A nanobody against a glutaredoxin domain-containing protein

A strand on a protein's surface poses a double chemical problem: its backbone needs precisely placed hydrogen-bond partners, while the side chains around it need a complementary surface. The site here, on a glutaredoxin domain-containing protein from Candidatus Pacearchaeota, is such a strand with helices and loops alongside. All structures and outcomes are computed rather than measured, with each effect judged by comparing predicted interfaces.

Target sequence: MKIALYSIPNCIHAEAFKIFLKKNNLPHKEIKINNENIHELRKLSFQDKISILKVTKSHGITIFTGFNEYSLNLNIIEHIKKYNPKIRT

Starting nanobody: EVQLVESGGGLVQAGGSLGLSCSASGLTFYIPESGWYRQAPGKQREFVARIKSDGSTYYADTVKGRFTISRDNAKNTVYLQMNSLKPEDTAVYYCSSGDQFNVFYWGQGTLVTVSS

Backbone model:
Amino acid sequence: MKIALYSIPNCIHAEAFKIFLKKNNLPHKEIKINNENIHELRKLSFQDKISILKVTKSHGITIFTGFNEYSLNLNIIEHIKKYNPKIRT
Amino acid sequence: EVQLVESGGGLVQAGGSLGLSCSASGLTFYIPESGWYRQAPGKQREFVARIKSDGSTYYADTVKGRFTISRDNAKNTVYLQMNSLKPEDTAVYYCSSGDQFNVFYWGQGTLVTVSS
């Protein structure tokens, strides 16, 4: 599983993504959005105003448009538990 | 966990037809928008078709009149009917769906090869 944060400058969603990733010990690559790469947001999420998290798995790619902890838990944390079950506690 | 699986790719002769399917599993929410994209070797991924929950459809100019996107909400499946295929339609075709939380899911793709 590979994680990339496409961060817009001064975006509260980008900061929330970073806090979530740090809390869960999930390494990521940060791609800072500028005029040369802003089209990547449009390709991936059909908008260019909100930071996104791109998660690549063996079966596909999931794009989170803005921070939503429910969606992140469902698609990332539950995935890790299923394929890499950790000892309780 | 939501997972998209494309199927129906293969080898087809120019002028022929091919139907692609995109099945979604693990859905517990409403999907307002789905679409097809394609990437030919050495090219950027490009838009092919999109369908919204209200039934509105949108097509790239290069496929308009030849391709039809449709959706079966009961089966959580999106289709792309491709008619009058040309060698330039050769690409890996990707399905994408967005949910009500603006999460977008992409499949692994299915290869379509159109021979002359």

Numbering runs sequentially along each chain and follows no antibody scheme. Initially, the binder's CDR3 residues Asn102 and Phe104 and framework Trp106 pair backbone to backbone with target Thr65, Ile63 and Ile61, respectively. Binder Glu1 forms a salt bridge with target Lys57, and Phe29 in CDR1 rests on target Leu74. Each step makes substitutions in the incumbent, the best binder so far.

Step 1 combines N102L and F104Y. Besides their backbone pairing, Asn102 hydrogen-bonds further to target Thr65, and Phe104 lies against target Ser45 and Phe46. The pair is predicted to boost binding and is carried forward. These contacts persist, and Tyr104 adds packing against target Ile63. A closer fit along the strand may explain the gain, though neither substitution is tested alone.

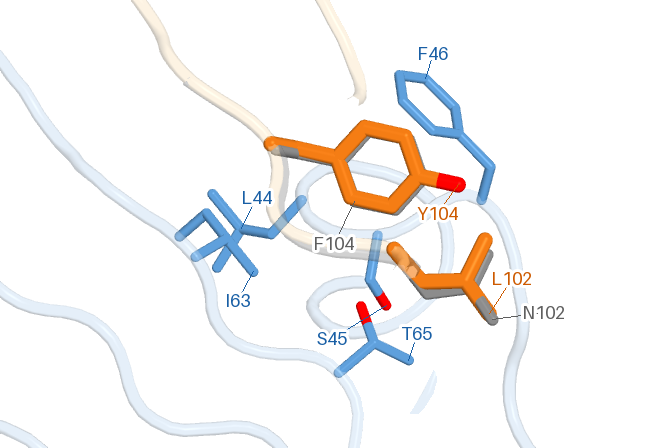
F104Y and N102L near target Ser45, Phe46, Ile63 and Thr65, with old side chains gray, new ones orange and target residues blue. Only one of the repeated predictions is pictured each time, with dashes for its possible hydrogen bonds; the text follows the consensus of the predictions, so the two can differ.

Step 2 makes F29G, F101W and Y105L. Phe29 touches target Tyr70 and Leu74, Phe101 target Tyr70, and Tyr105 target Thr62. This variant is predicted to bind far more weakly. It cannot be placed reliably, so its contacts are unknown, but losing the rings at 29 and 105 plausibly removes useful packing.

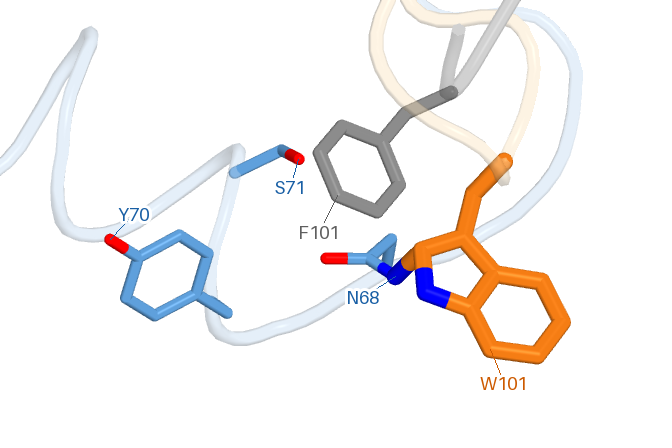
F101W beside target Asn68, Tyr70 and Ser71.

Step 3 introduces T28I and G98V. Thr28 in CDR1 only grazes target Leu74, and Gly98 in CDR3 has no lasting target contact. The substitutions are predicted to stabilize the complex, and both join the incumbent. Ile28 now packs against target Leu74, a natural hydrophobic match, and binder Val2 gains a backbone hydrogen bond to target Asn75. Val98 stays off the target, so any contribution is probably indirect.

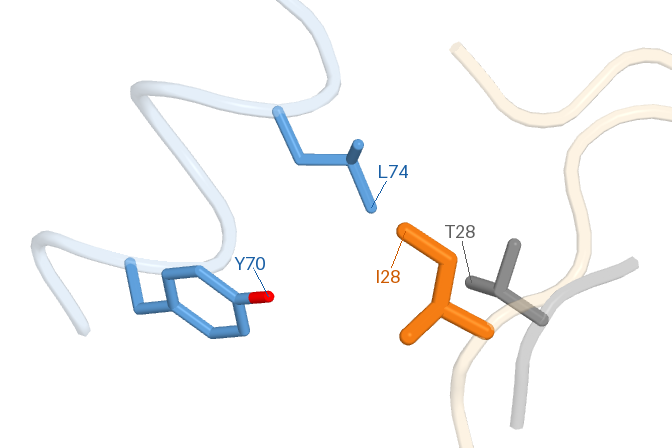
T28I with target Tyr70 and Leu74.

Step 4 tries F101Q and L102H. By now Phe101 merely brushes target Thr65, Asn68 and Ser71, while Leu102 pairs with target Thr65. Binding is predicted to diminish sharply. Gln101 hydrogen-bonds to target Asn68, and His102 keeps a hydrogen bond to target Thr65 but loses the backbone pairing. The new polar contact apparently cannot compensate for a frayed strand.

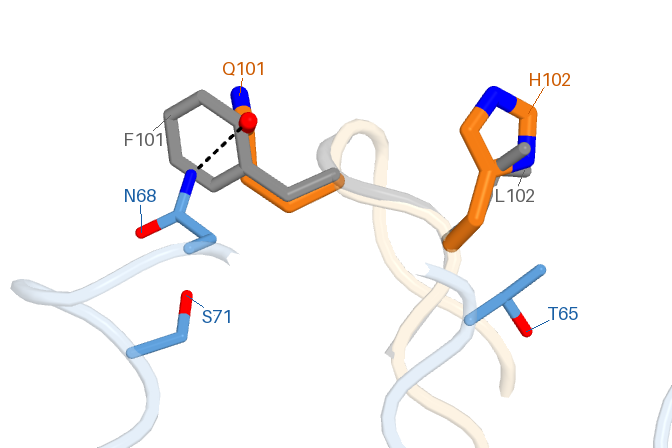
L102H and F101Q near target Thr65, Asn68 and Ser71.

Step 5, F101L with Y105T, replaces the lightly engaged Phe101 and the tyrosine lying on target Thr62. The change is predicted to destabilize the complex greatly, and no dependable binding geometry emerges. Step 2 altered both positions too, and loss of the more firmly packed Tyr105 is a plausible shared cause.

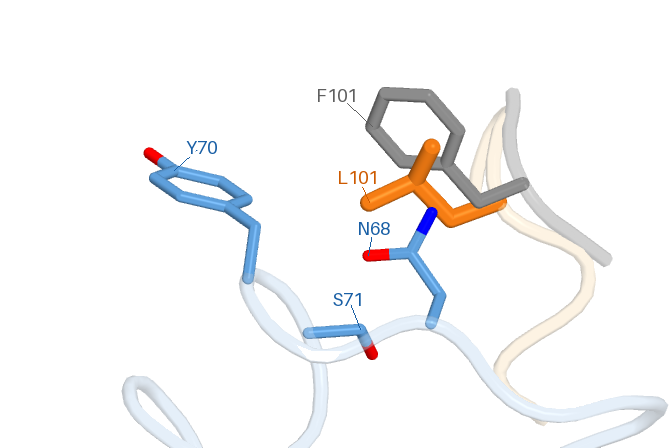
F101L beside target Asn68, Tyr70 and Ser71.

Step 6 applies L102N and Y105S where the binder meets target Thr65 and Thr62, respectively. The variant is predicted to bind much more weakly, and its placement is uncertain. Since Asn102 pairs with the strand in the starting design, suspicion falls more on serine, which is too small to replace a tyrosine ring.

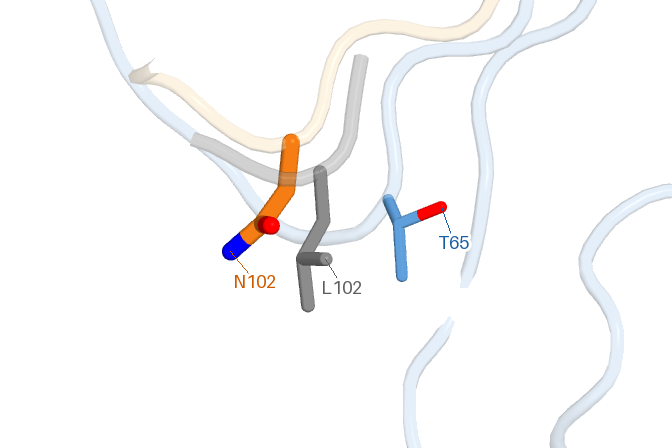
L102N next to target Thr65.

Step 7 brings together F29N, F101L and Y104N. Phe29 sits against target Tyr70, Ser71 and Leu74, Phe101 makes only glancing contacts, and Tyr104 covers target Ser45 and Phe46. The set is predicted to diminish binding. Leu101 packs against target Tyr70, but Asn29 hardly reaches that ring and Asn104 keeps only its backbone pairing. Binder Val2 and Leu102 also lose hydrogen bonds to target Asn75 and Thr65. Small amides probably leave bare the surfaces that the rings cover.

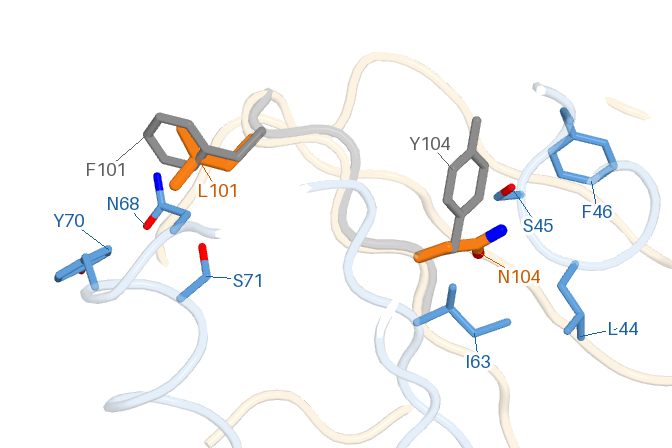
Y104N and F101L among target Ser45, Phe46, Ile63 and Tyr70.

In step 8, F101M and Y104E replace the ring skimming target Asn68 and the ring over target Ser45 and Phe46. Much weaker binding is predicted. Met101 remains peripheral, and Glu104 holds the backbone of target Ile63 without the former packing. Binder Trp106 gains contact with target Ile63, but Leu102 loses its strand pairing and Val2 its hydrogen bond. A carboxylate, costly to strip of water, likely suits target Phe46 poorly.

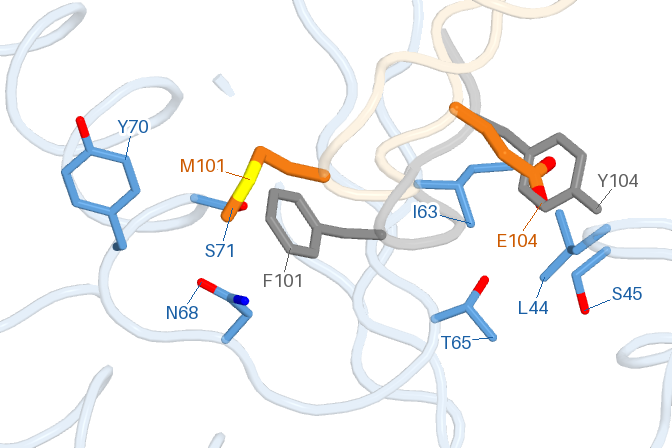
Y104E and F101M with target Ser45, Ile63, Asn68 and Ser71.

Step 9 pairs F29S, facing target Tyr70, Ser71 and Leu74, with V103Y, where valine rests on target Phe64. Together they are predicted to destabilize the complex severely. There is no trustworthy structure to inspect. Tyrosine may crowd a space suited to valine, serine may give up the helix contact, or both.

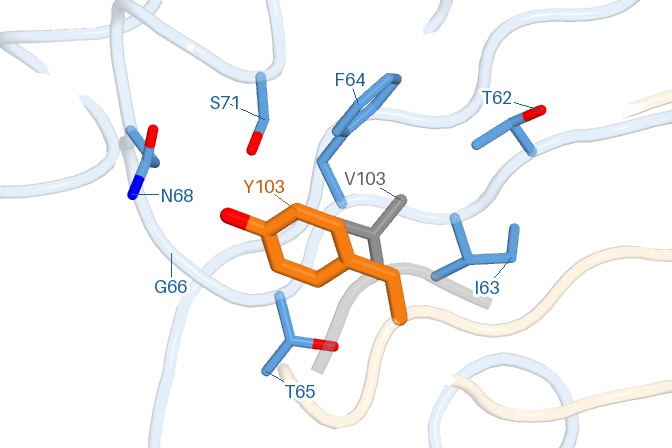
V103Y near target Thr62, Phe64 and Ser71.

Step 10 makes F101Q, V103M and Y104M. Phe101 is loosely engaged, whereas Val103 contacts target Phe64 and Tyr104 target Ser45 and Phe46. Predicted binding diminishes steeply, and the binder has no clear docked position. Valine and tyrosine both favor strands, so flexible methionines may support this segment less well.

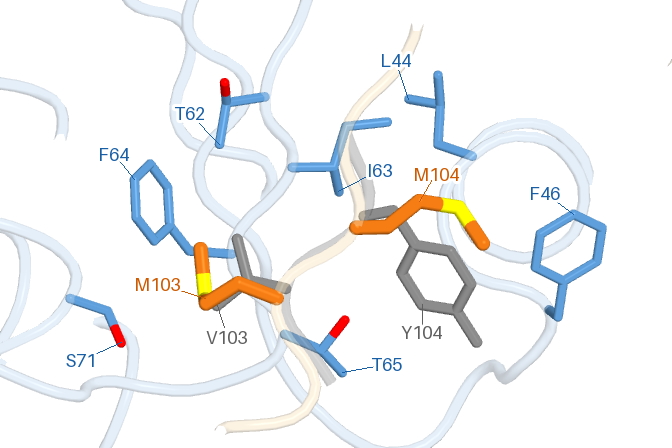
Y104M and V103M, laid onto the earlier design's pose, near target Phe46, Ile63 and Phe64.

Step 11 tests P32T, F101N and L102N. Pro32 in CDR1 has no persistent target contact, Phe101 skims target Ser71 and its neighbors, and Leu102 pairs with target Thr65. The design is predicted to bind far more weakly. Asn101 hydrogen-bonds to target Ser71 and binder Glu1 packs against target His59, but the pairing at 102 and the Val2 hydrogen bond disappear. As in step 4, a loosened strand may be responsible.

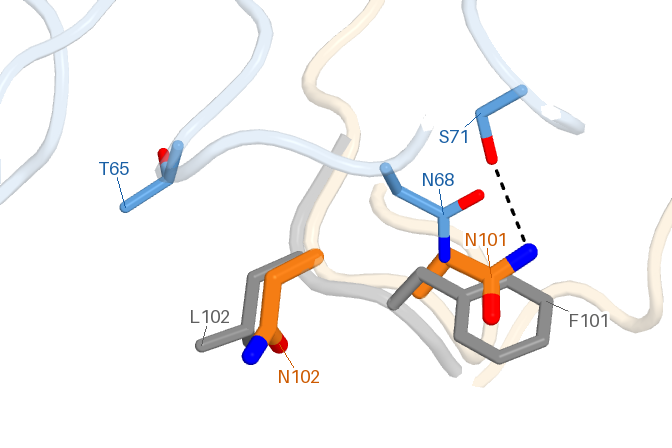
L102N and F101N beside target Thr65, Asn68 and Ser71.

Step 12 introduces I28L, Y104T and Y105H. Ile28 touches target Leu74, Tyr104 target Ser45 and Phe46, and Tyr105 target Thr62. A large destabilization of the complex is predicted. Leu28 and Phe29 lose their helix packing, Thr104 engages only target Ile63, and His105 makes just faint contacts. The damage seems to be spread across both loops.

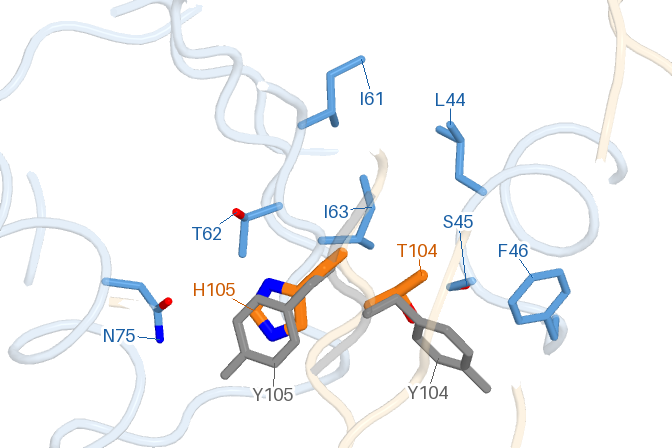
Y104T and Y105H with target Ser45, Phe46, Thr62 and Ile63.

Step 13 restores starting residues through I28T, L102N and Y104F, at positions contacting target Leu74, Thr65 and the Ser45–Phe46 patch, respectively. The reversions are predicted to diminish binding. Thr28 leaves the target and Asn102 loses its strand pairing, while Phe104 packs against target Phe46 and Ile63. Only Val98 distinguishes this variant from the start, so it seems insufficient to account for the earlier gains.

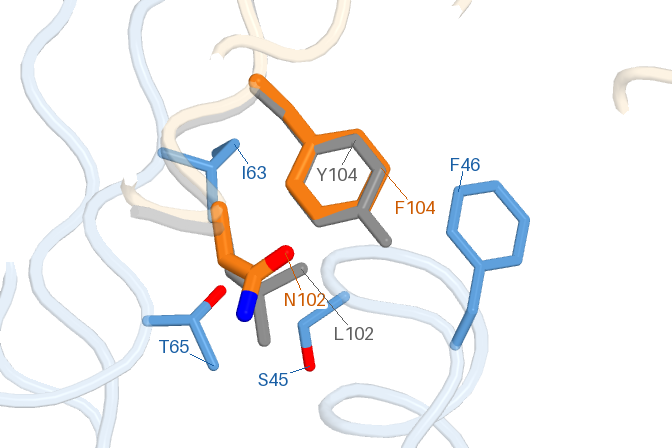
Y104F and L102N near target Ser45, Phe46, Ile63 and Thr65.

Step 14 uses L102S and Y105N to replace the leucine paired with target Thr65 and the tyrosine on target Thr62. These are predicted to destabilize the complex strongly. Ser102 scarcely meets the strand, and binder Val2, Phe29 and Tyr104 all lose contacts. Asn105 hydrogen-bonds to target Thr62 and binder Glu1 reaches target Asn75, but this appears a poor exchange for backbone pairing and ring packing.

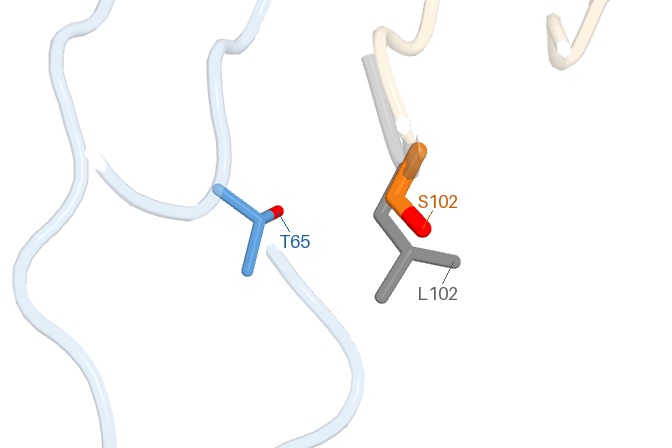
L102S next to target Thr65.

Step 15 applies Y30S, P32T and F101N to the incumbent, still the design from step 3. Tyr30 and Pro32 have no consistent target contact, and Phe101 brushes target Thr65, Asn68 and Ser71. The variant is predicted to bind more tightly and becomes the incumbent. The new residues engage no more than the old, while binder Phe29 loses target Leu74 and binder Tyr37 loses target Phe46, so contacts do not explain the gain. Step 11 shares P32T and F101N, which suggests that Ser30, keeping Leu102, or both make the difference.

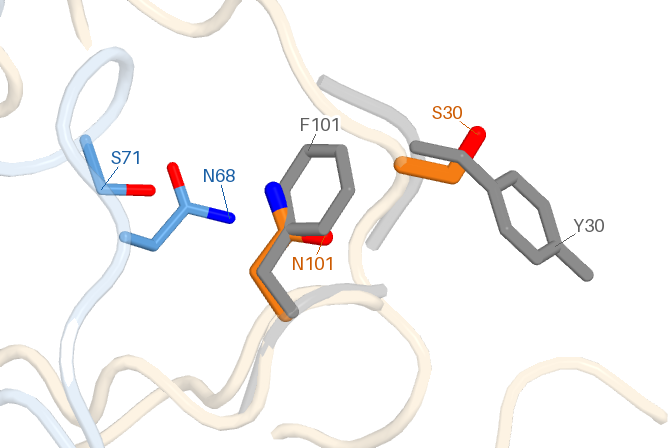
F101N and Y30S with target Asn68 and Ser71.

Step 16 makes I28T and N101F, where Ile28 rests on target Leu74 and Asn101 grazes target Thr65, Asn68 and Ser71. Predicted binding is essentially unchanged, and the incumbent stays. Thr28 and Phe101 make the same contacts as their predecessors, so both positions appear tolerant in this background, unless opposing effects cancel.

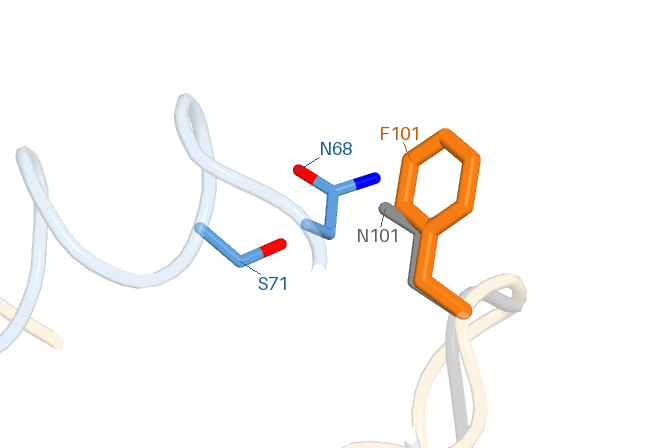
N101F beside target Asn68 and Ser71.

The best design overall comes from step 15. It carries T28I, Y30S, P32T, G98V, F101N, N102L and F104Y, has a confidently modelled interface, and is predicted to bind far more tightly than the starting nanobody.

Final sequence: EVQLVESGGGLVQAGGSLGLSCSASGLIFSITESGWYRQAPGKQREFVARIKSDGSTYYADTVKGRFTISRDNAKNTVYLQMNSLKPEDTAVYYCSSVDQNLVYYWGQGTLVTVSS

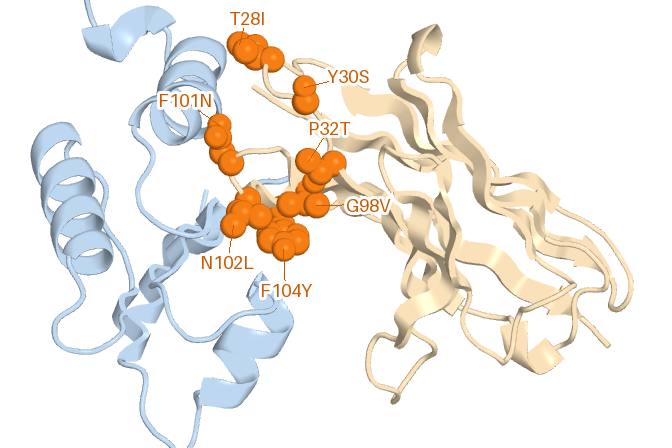
The whole final complex, with the target pale blue, the binder pale orange and side chains that differ from the start as orange spheres.

For this target, the predictions favor a binder whose backbone at 102, 104 and 106 pairs with target Thr65, Ile63 and Ile61. The preferred side chains along that stretch are nonpolar or aromatic: leucine at 102, compact valine at 103 against target Phe64, tyrosine at 104 over target Ser45 and Phe46, and tyrosine at 105 on target Thr62. In CDR1, they favor a ring at 29 against target Tyr70 and, less decisively, isoleucine at 28 against target Leu74. Binder position 101 accepts either asparagine or phenylalanine. Framework Glu1, Val2, Gln3, Trp106 and Gln108 also contact the target but are never varied.

Because the substitutions come in groups, these individual preferences remain inferences. On that evidence, the predictions argue against removing the binder's rings at 29, 104 or 105, enlarging Val103, or accepting new side-chain hydrogen bonds at the expense of backbone pairing.